The binder covers a broad surface on a flavin reductase-like domain-containing protein from Sphingomonadaceae, where the faces of several strands are bordered by helices and loops carrying both charged and nonpolar side chains.

The target sequence is: MCLSGIDSATFRSVLSSYATGVAVMTCTARDGRTGVMTVNSFASLSLDPPLVLWSIDKACDQMPAFADTDHYAVNILSAEQQDISNRLAMPGEDKLRDIPHEKGAGDAPLLPGCCAQIQCEIAERVEGGDHLILIGRVLATARSERDPLVYHGGGYRALK

The starting design, a 90-residue minibinder, is: VTEDDFLSGIIAEFRELRKQVVAYAKKKGYSKEDIIKFKQFFYRLYKYGELDVEDYDASNPTDEELEAIIEMLKEYGEEGDPAEFINYNV

This is the structural model for those sequences.
Amino acid sequence: MCLSGIDSATFRSVLSSYATGVAVMTCTARDGRTGVMTVNSFASLSLDPPLVLWSIDKACDQMPAFADTDHYAVNILSAEQQDISNRLAMPGEDKLRDIPHEKGAGDAPLLPGCCAQIQCEIAERVEGGDHLILIGRVLATARSERDPLVYHGGGYRALK
Amino acid sequence: VTEDDFLSGIIAEFRELRKQVVAYAKKKGYSKEDIIKFKQFFYRLYKYGELDVEDYDASNPTDEELEAIIEMLKEYGEEGDPAEFINYNV
């Protein structure tokens, strides 16, 4: 759809020039359903208070779970987690059924093998066109020595 | 709360055509898992300009059109680069 005169494929191509990390956002909804989505929209926001944000397409099949919860986790993927990134980007139900994990604040899944993890309570949901921005207040952080998974130009890259 | 509740602002033709595709896929015996994928792939093809819903009479598409759309959805899911499914900031 291109109602603004900016072609979507062209716009996405331009945006892909901005290298990012890759994160899997996780939550557990009040009805017990897990929300799981691979994204590159994660960003820092504030140090005081400690805030982060990310955005989710409102039409994503995982959106109902993230709309029905008070917490989420940011699972910043390591360079060795391309397969996890790909699998969890796909639509589906019960996407963690074959992936061992721990639970954090609000029962949000915490994936093993990550570069870093951030646990959040949701502070605000903000409209952003066809996306919803989820601002998270940081409750806990963890970090490893693993190299991050990098996304650029529509594909994965390794550091170096 | 369902993914359809979050599609406000999407044109009525998109909603109707996808409904027809889903109904046809169910009639043809596709699994629940396939239906979930078809709904999302339909949205992505529409959003990326690969499928123009205005090319169809959304309330009354032909079986040939519905079969062609389902083949597009199957090819997208089978031949697409998995990295393209990452939820972009756009």
């Amino acid at each position: 759809m291109c109602l603004s005169g900016i072609d979507s494929a062209t716009f996405r191509s331009v945006l892909s020039s901005y290298a990012t990390g890759v994160a899997v956002m996780t939550c557990t909804a009040r009805d017990g359903r897990t929300g799981v989505m691979t994204v590159n929209s994660f960003a820092s926001l504030s140090l005081d208070p400690p805030l982060v944000l990310w955005s989710i397409d409102k039409a994503c099949d995982q959106m109902p779970a993230f709309a029905d919860t008070d917490h989420y986790a940011v699972n910043i993927l390591s360079a060795e987690q391309q397969d996890i990134s790909n699998r969890l980007a796909m639509p589906g139900e019960d996407k963690l059924r074959d992936i061992p994990h721990e639970k954090g604040a609000g029962d949000a899944p915490l994936l093993p093998g990550c570069c870093a993890q951030i646990q959040c309570e949701i502070a605000e949901r903000v409209e952003g066109g066809d996306h919803l921005i989820l601002i998270g207040r940081v409750l806990a952080t963890a970090r490893s020595e693993r190299d991050p998974l990098v996304y650029h130009g529509g594909g994965y890259r390794a550091l170096k | 709360v369902t993914e359809d509740d979050f599609l406000s602002g999407i044109i009525a033709e998109f909603r109707e055509l996808r409904k027809q595709v889903v109904a046809y896929a169910k009639k043809k015996g596709y699994s629940k898992e396939d239906i979930i994928k078809f709904k999302q792939f339909f949205y992505r093809l529409y959003k990326y300009g690969e499928l123009d819903v205005e090319d169809y009479d959304a309330s009354n598409p032909t079986d040939e059109e519905l079969e062609a759309i389902i083949e597009m959805l199957k090819e997208y899911g089978e031949e697409g680069d998995p990295a393209e499914f990452i939820n972009y900031n756009v």

All structures and outcomes here are computational predictions, untested at the bench.

Three parts of the binder meet the target. Its N-terminal loop lies against target residues between Lys58 and Ala67, its second helix runs past the target's Asp57 and Met90–Glu93 loop, and its fourth helix and tail reach the target's Thr38–Asn40, His131 and Tyr151. Each step makes several substitutions in the working design, the best so far, so none can be judged alone. Substitutions always refer to binder residues.

The first step, Gly9→Phe/Glu33→Gln/Gly80→Val/Asn87→Gly, ranks higher than the start. Gln33 gains a hydrogen bond to the backbone of target Glu93, and removing a negative charge near that glutamate may help. Val80 grazes target Met90, while Phe9 finds no steady partner. Gly87 keeps a backbone hydrogen bond to target Asn40 but gives up the asparagine's contacts with Val39 and His131, so the contacts only partly explain the gain. All four substitutions are carried forward.

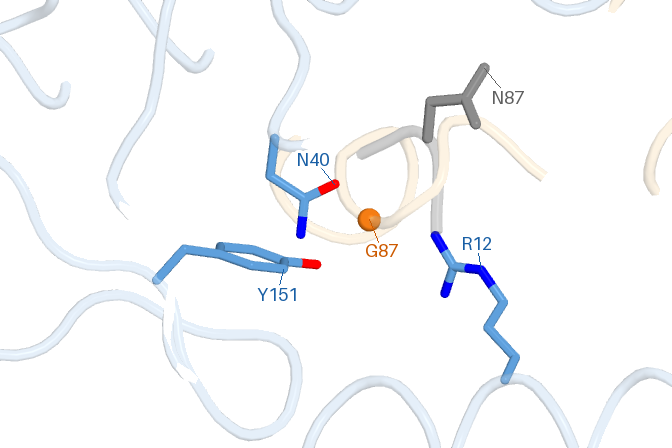
Asn87→Gly near target Arg12, Asn40 and Tyr151, with the old binder overlaid on the new pose; the old side chain is gray, the new one orange and target residues blue. The close-ups each come from a single predicted structure, whose polar contacts are dashed; only those that persist from model to model count as bonds in the text.

Phe41→Met/Tyr48→Trp/Glu84→Val/Asn89→Trp ranks far lower, and no reliable complex is predicted. Binder Phe41 had rested on target Met90 and Pro91, and Tyr48 on target Arg12. Binder Asn89 had brushed the target's Met37–Asn40 stretch and His131, where a tryptophan may be too bulky.

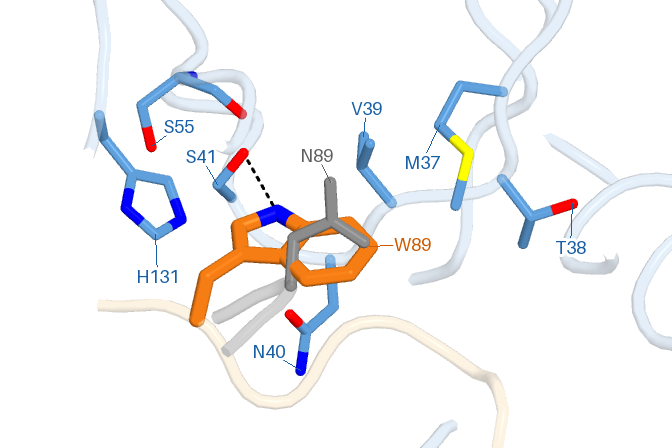
Asn89→Trp beside target Met37, Asn40, Ser55 and His131.

With Lys32→Arg/Lys37→Met/Tyr88→Asp, the design ranks far higher. Asp88 trades the tyrosine's contacts with target Leu15 and His131 for a salt bridge to Arg12, a plausible source of the gain. Arg32 preserves the salt bridge to target Glu93, and binder Met37 offers target Pro91 a nonpolar neighbour in place of a charged one. Elsewhere, binder Glu3 and Phe6 settle against the target's Asp61–Pro64 stretch. This becomes the working design.

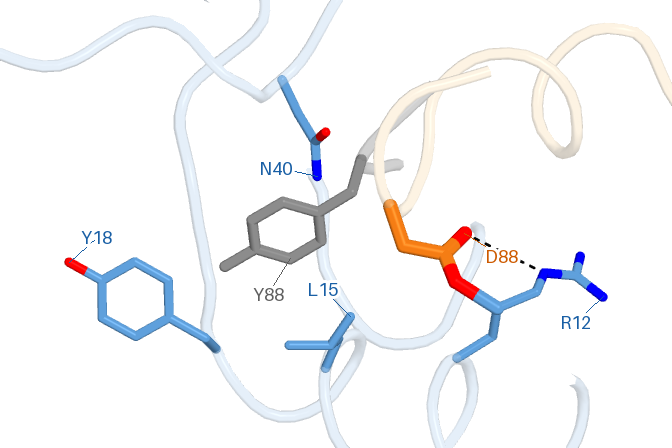
Tyr88→Asp with target Arg12, Leu15, Tyr18 and Asn40.

Phe9→His/Ile10→Met/Met37→Phe ranks worse. Binder Phe9 by now lies against target Lys58 and Asp130, and histidine does the same. Phe37 still meets target Pro91, and position 10 has no steady contact either way. The contacts leave the drop unexplained.

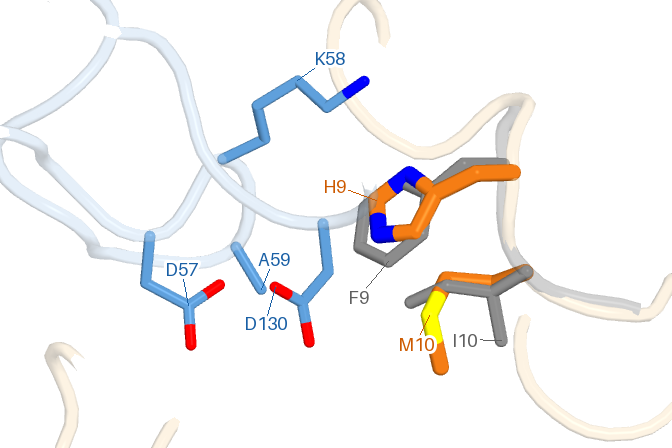
Phe9→His/Ile10→Met near target Asp57, Lys58, Ala59 and Asp130.

Next, Phe9→Glu/Phe41→Met/Tyr48→Pro/Ala83→Gln ranks much lower, with no dependable placement of the binder. Proline could disrupt the helix where Tyr48 met target Arg12, and Glu9 brings a negative charge toward target Asp130. Glutamine may also crowd the spot where binder Ala83 sat against target Tyr156 and hydrogen-bonded through its backbone to Tyr151.

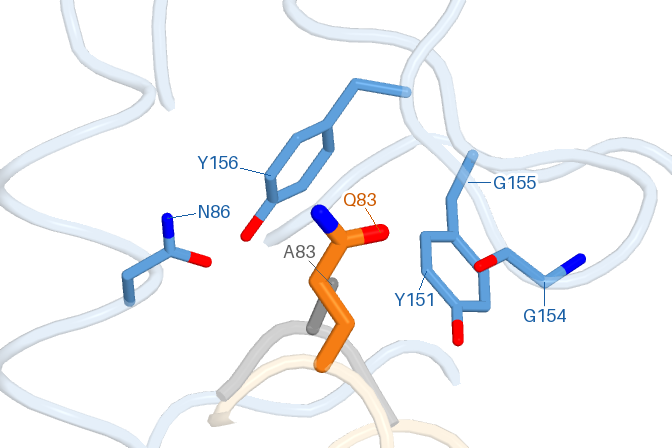
Ala83→Gln among target Asn86, Tyr151, Gly154 and Tyr156.

Val1→Gln/Tyr43→Lys/Glu84→Asn/Asp88→Leu also ranks far worse. Lys43 replaces a hydrogen bond to target Asp57 with a salt bridge, but loses the ring's packing on that residue. Leu88 reaches target Leu15 and, like Asn84, makes a backbone hydrogen bond to Arg12, yet cannot pair with its charge. The lost salt bridge may matter, as may the loss of binder Glu3's contacts and of Phe6's with target Met63.

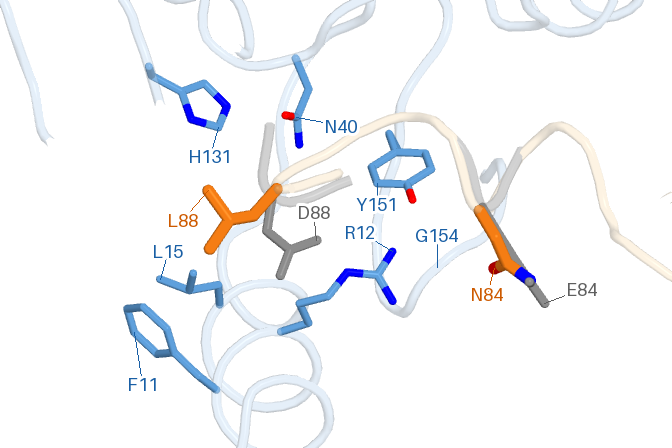
Asp88→Leu/Glu84→Asn near target Arg12, Leu15, His131 and Tyr151.

The step Phe6→Tyr/Phe9→His/Phe41→Tyr ranks far lower. Binder Phe6 had nestled among target Lys58, Met63, Pro64 and Ala67; Tyr6 holds none of them, and binder residues 3, 7 and 9 let go too. Tyr41 only skims target Met90. Added hydroxyls may be unwelcome on these largely nonpolar patches.

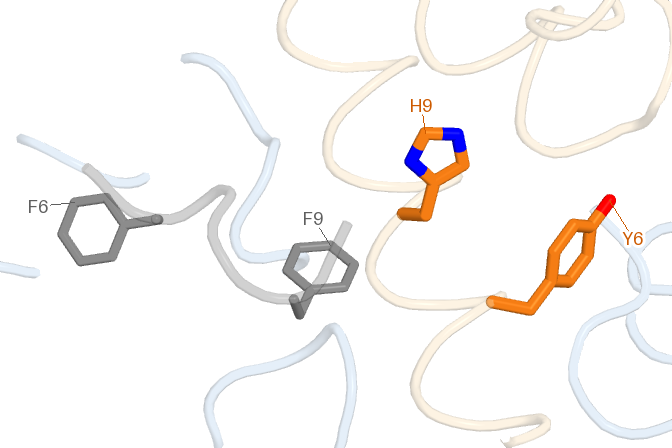
Phe6→Tyr/Phe9→His, with the old binder overlaid on the new pose and no target residue near enough to draw.

For Arg32→Lys/Ile86→Phe/Asn89→Gln the ranking is much worse. Lys32 retains the salt bridge to target Glu93. Phe86 still lies on the target's Thr38–Asn40 and Tyr151, but exchanges Tyr156 for Ala89. The backbone hydrogen bonds from binder residue 83 to target Tyr151 and from residue 89 to His131 both disappear, suggesting that the larger side chains shift the tail.

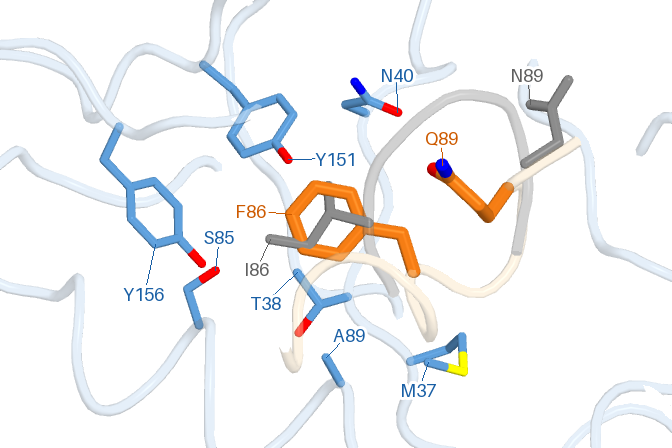
Ile86→Phe/Asn89→Gln with target Thr38, Asn40, Ala89, Tyr151 and Tyr156.

Met37→His/Gly87→Glu/Asp88→Glu ranks far lower. His37 adds a hydrogen bond to the backbone of target Pro91, and Glu88 keeps the salt bridge to Arg12. However, Glu87 loses the backbone hydrogen bond that glycine makes to target Tyr151 in the working design, and binder Glu3 loses its contacts. The charge pair alone is apparently not enough.

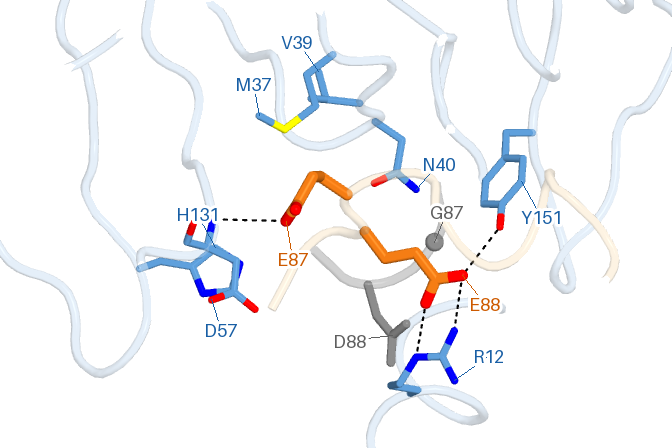
Gly87→Glu/Asp88→Glu near target Arg12, Asn40, His131 and Tyr151, with the old binder overlaid on the new pose.

Glu3→Tyr/Phe6→Tyr/Ala83→His/Asn89→Asp ranks far worse as well. Tyr3 and His83 gain hydrogen bonds to the target backbone at Ala59 and Gly154, respectively, and this time Tyr6 stays on target Met63 and Ala67. But Asp89 loses the backbone hydrogen bond to target His131, and Gly87 loses its own to Tyr151. A loosened tail may outweigh the additions.

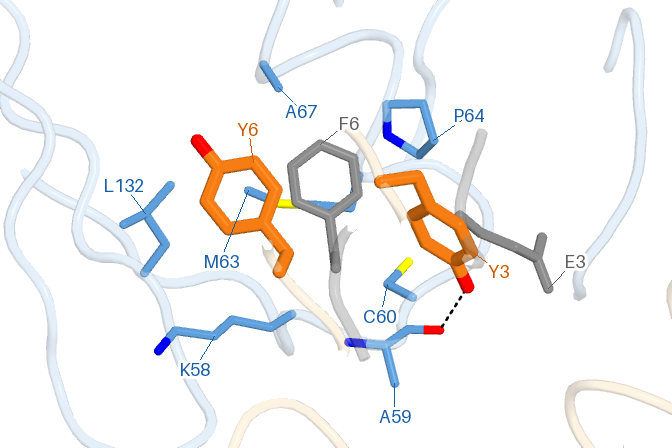
Phe6→Tyr/Glu3→Tyr against target Ala59, Met63, Pro64, Ala67 and Leu132.

After Glu3→Asp/Phe9→His/Met37→Phe/Gly87→Asn, the design ranks lower. The shorter Asp3 keeps target Pro64 but not Asp61, and binder Gln33 loses a hydrogen bond it has been making to the backbone of Pro91. His9, Phe37 and Asn87 preserve or extend their predecessors' contacts, so no clear cause emerges.

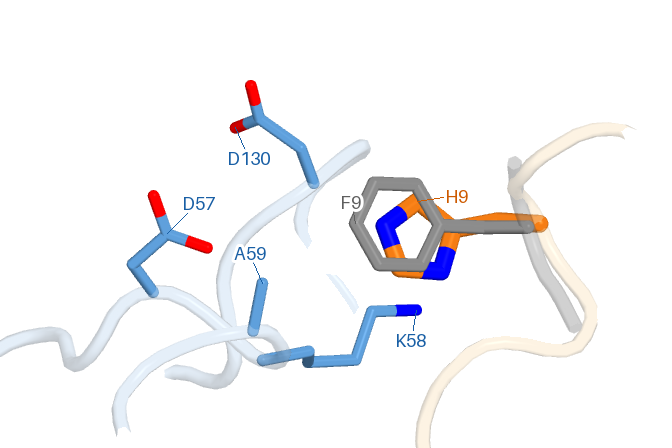
Phe9→His next to target Asp57, Lys58, Ala59 and Asp130.

Ile36→Val/Ala83→Ser/Asn89→Asp ranks much worse and leaves the binder's position uncertain. Valine shortens a side chain that lay on target Pro91 and Glu93, serine adds polarity beside target Tyr156, and aspartate puts a charge where the backbone bonded to target His131. Any of these could contribute.

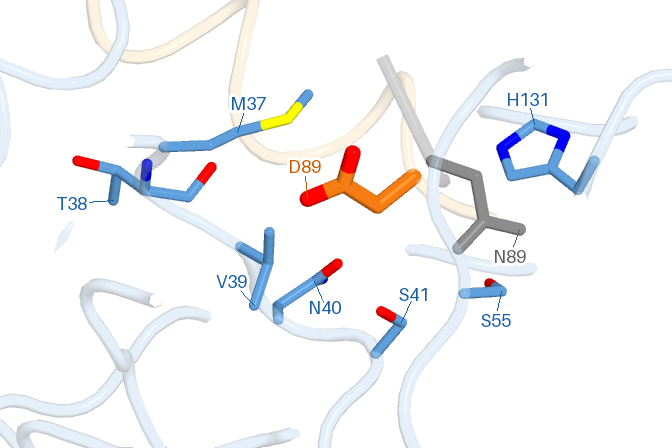
Asn89→Asp near target Thr38, Asn40, Ser41 and His131.

Phe9→His/Tyr48→Phe/Phe85→Val ranks about level with the working design, which is retained. His9 holds target Lys58 and Asp130, and Phe48 still rests on Arg12, suggesting that the tyrosine hydroxyl is dispensable. Val85 keeps only a light touch on target Ala89 and Met90, at no evident net cost.

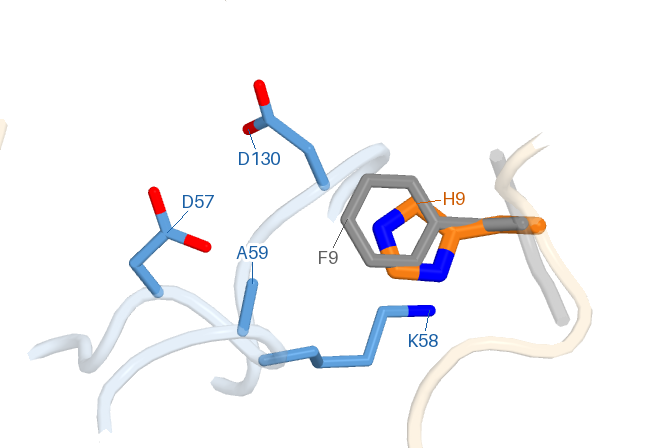
Phe9→His alongside target Lys58, Ala59 and Asp130.

Arg32→Lys/Met37→Lys/Glu71→Asp/Gly87→Asn ranks far lower. Lys32 still pairs with target Glu93, and position 71 remains out of contact. Lys37 scarcely reaches target Pro91, and Asn87 leans on Tyr151 without the backbone hydrogen bond. With both lysines restored and Asp88 still present, this hints that the earlier gain involved more than the Arg12 salt bridge.

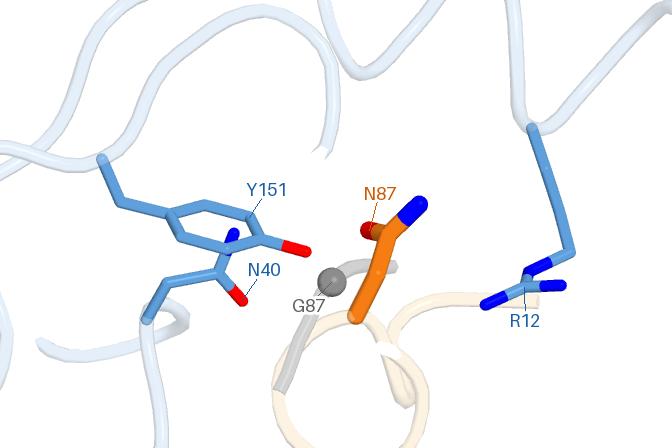
Gly87→Asn with target Arg12, Asn40 and Tyr151.

With Phe6→Val/Phe9→Lys/Phe85→Tyr, the ranking is far worse. Neither Val6 nor Lys9 keeps a steady contact, and binder Glu3 and Leu7 lose theirs, as though the loop needs its rings to stay seated. Tyr85 retains target Pro91 but not Ala89 or Met90.

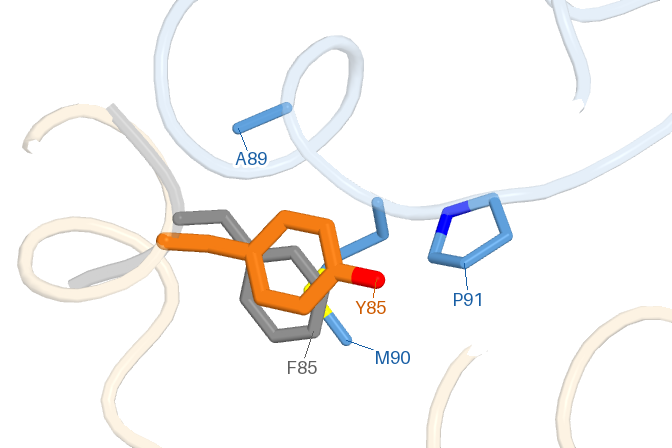
Phe85→Tyr beside target Ala89, Met90 and Pro91.

Phe9→Ile/Ile36→Asn/Met37→Asp/Lys47→Ser ranks much lower, without a trustworthy binding arrangement. Asn36 and Asp37 replace nonpolar cover for target Pro91 with polar groups, and the aspartate may be repelled by target Glu93. Ser47 also removes the charge that paired with target Asp57.

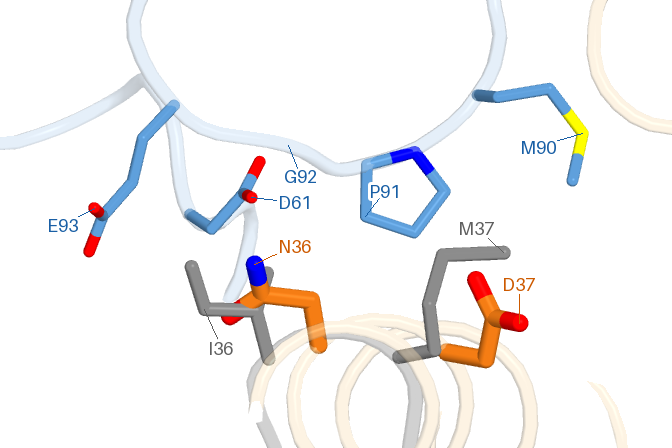
Ile36→Asn/Met37→Asp near target Asp61, Met90, Pro91 and Glu93.

Phe6→Trp/Met37→His/Tyr48→Phe/Ile86→Lys ranks far worse, again with no convincing complex. Phe48 appeared earlier without net harm, which points toward the others. Lys86 would bring a charge into the isoleucine's seat among target Val39, Tyr151 and Tyr156, and Trp6 may overfill the patch at target Met63.

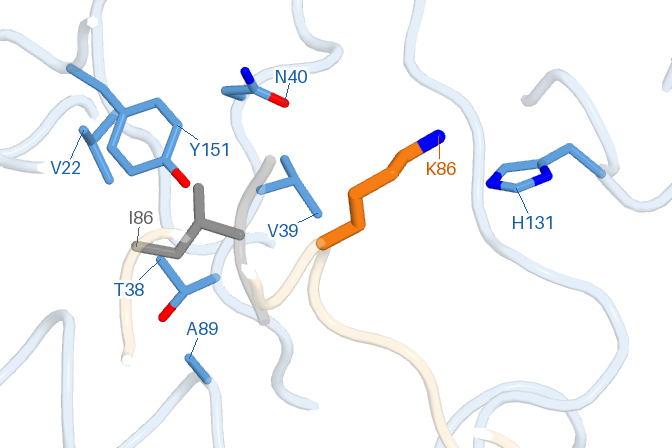
Ile86→Lys among target Val22, Val39, His131 and Tyr151, with the variant overlaid on the earlier design's pose.

The best design overall is the one from the third step, carrying Gly9→Phe/Lys32→Arg/Glu33→Gln/Lys37→Met/Gly80→Val/Asn87→Gly/Tyr88→Asp. It ranks far higher than the start, and its interface is predicted with confidence.

Its sequence is: VTEDDFLSFIIAEFRELRKQVVAYAKKKGYSRQDIIMFKQFFYRLYKYGELDVEDYDASNPTDEELEAIIEMLKEYGEEVDPAEFIGDNV

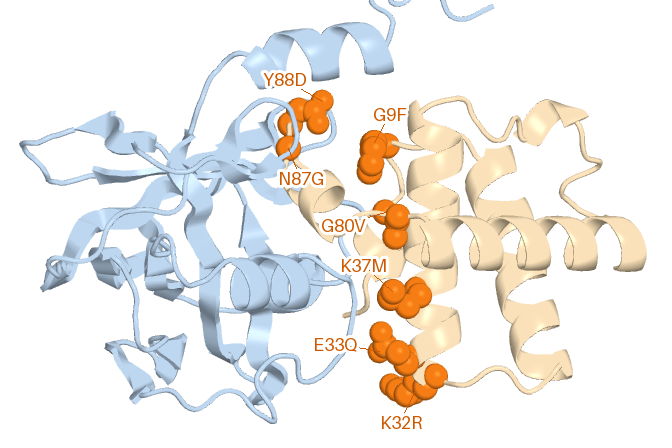
The whole final complex, with the target pale blue, the binder pale orange and side chains that differ from the start as orange spheres.

Allowing for the grouped substitutions, the predictions favor a compact binder tail: Ala83 against target Tyr156, Ile86 on the target's Thr38–Asn40 and Tyr151, Gly87 and Asn89 bonding through their backbones to target Tyr151 and His131, and Asp88 paired with target Arg12. Along the second helix, they favor nonpolar side chains at 36, 37 and 41 over the target's Met90 and Pro91, positive charges at 32 and 47 facing target Glu93 and Asp57, Tyr43 on Asp57, and a ring at 48 against Arg12. In the N-terminal loop, they favor Phe6 on the target's Met63, Pro64 and Ala67, with a ring at 9 beside target Lys58.

Binder positions 9, 48 and 85 appear to allow some latitude. The changes to avoid, on these predictions, are replacing Phe6, adding bulk or charge at 83, 86, 87 or 89, and putting polar groups at 36 and 37. New contacts do not appear to compensate when the tail's backbone hydrogen bonds are lost or the N-terminal loop comes away.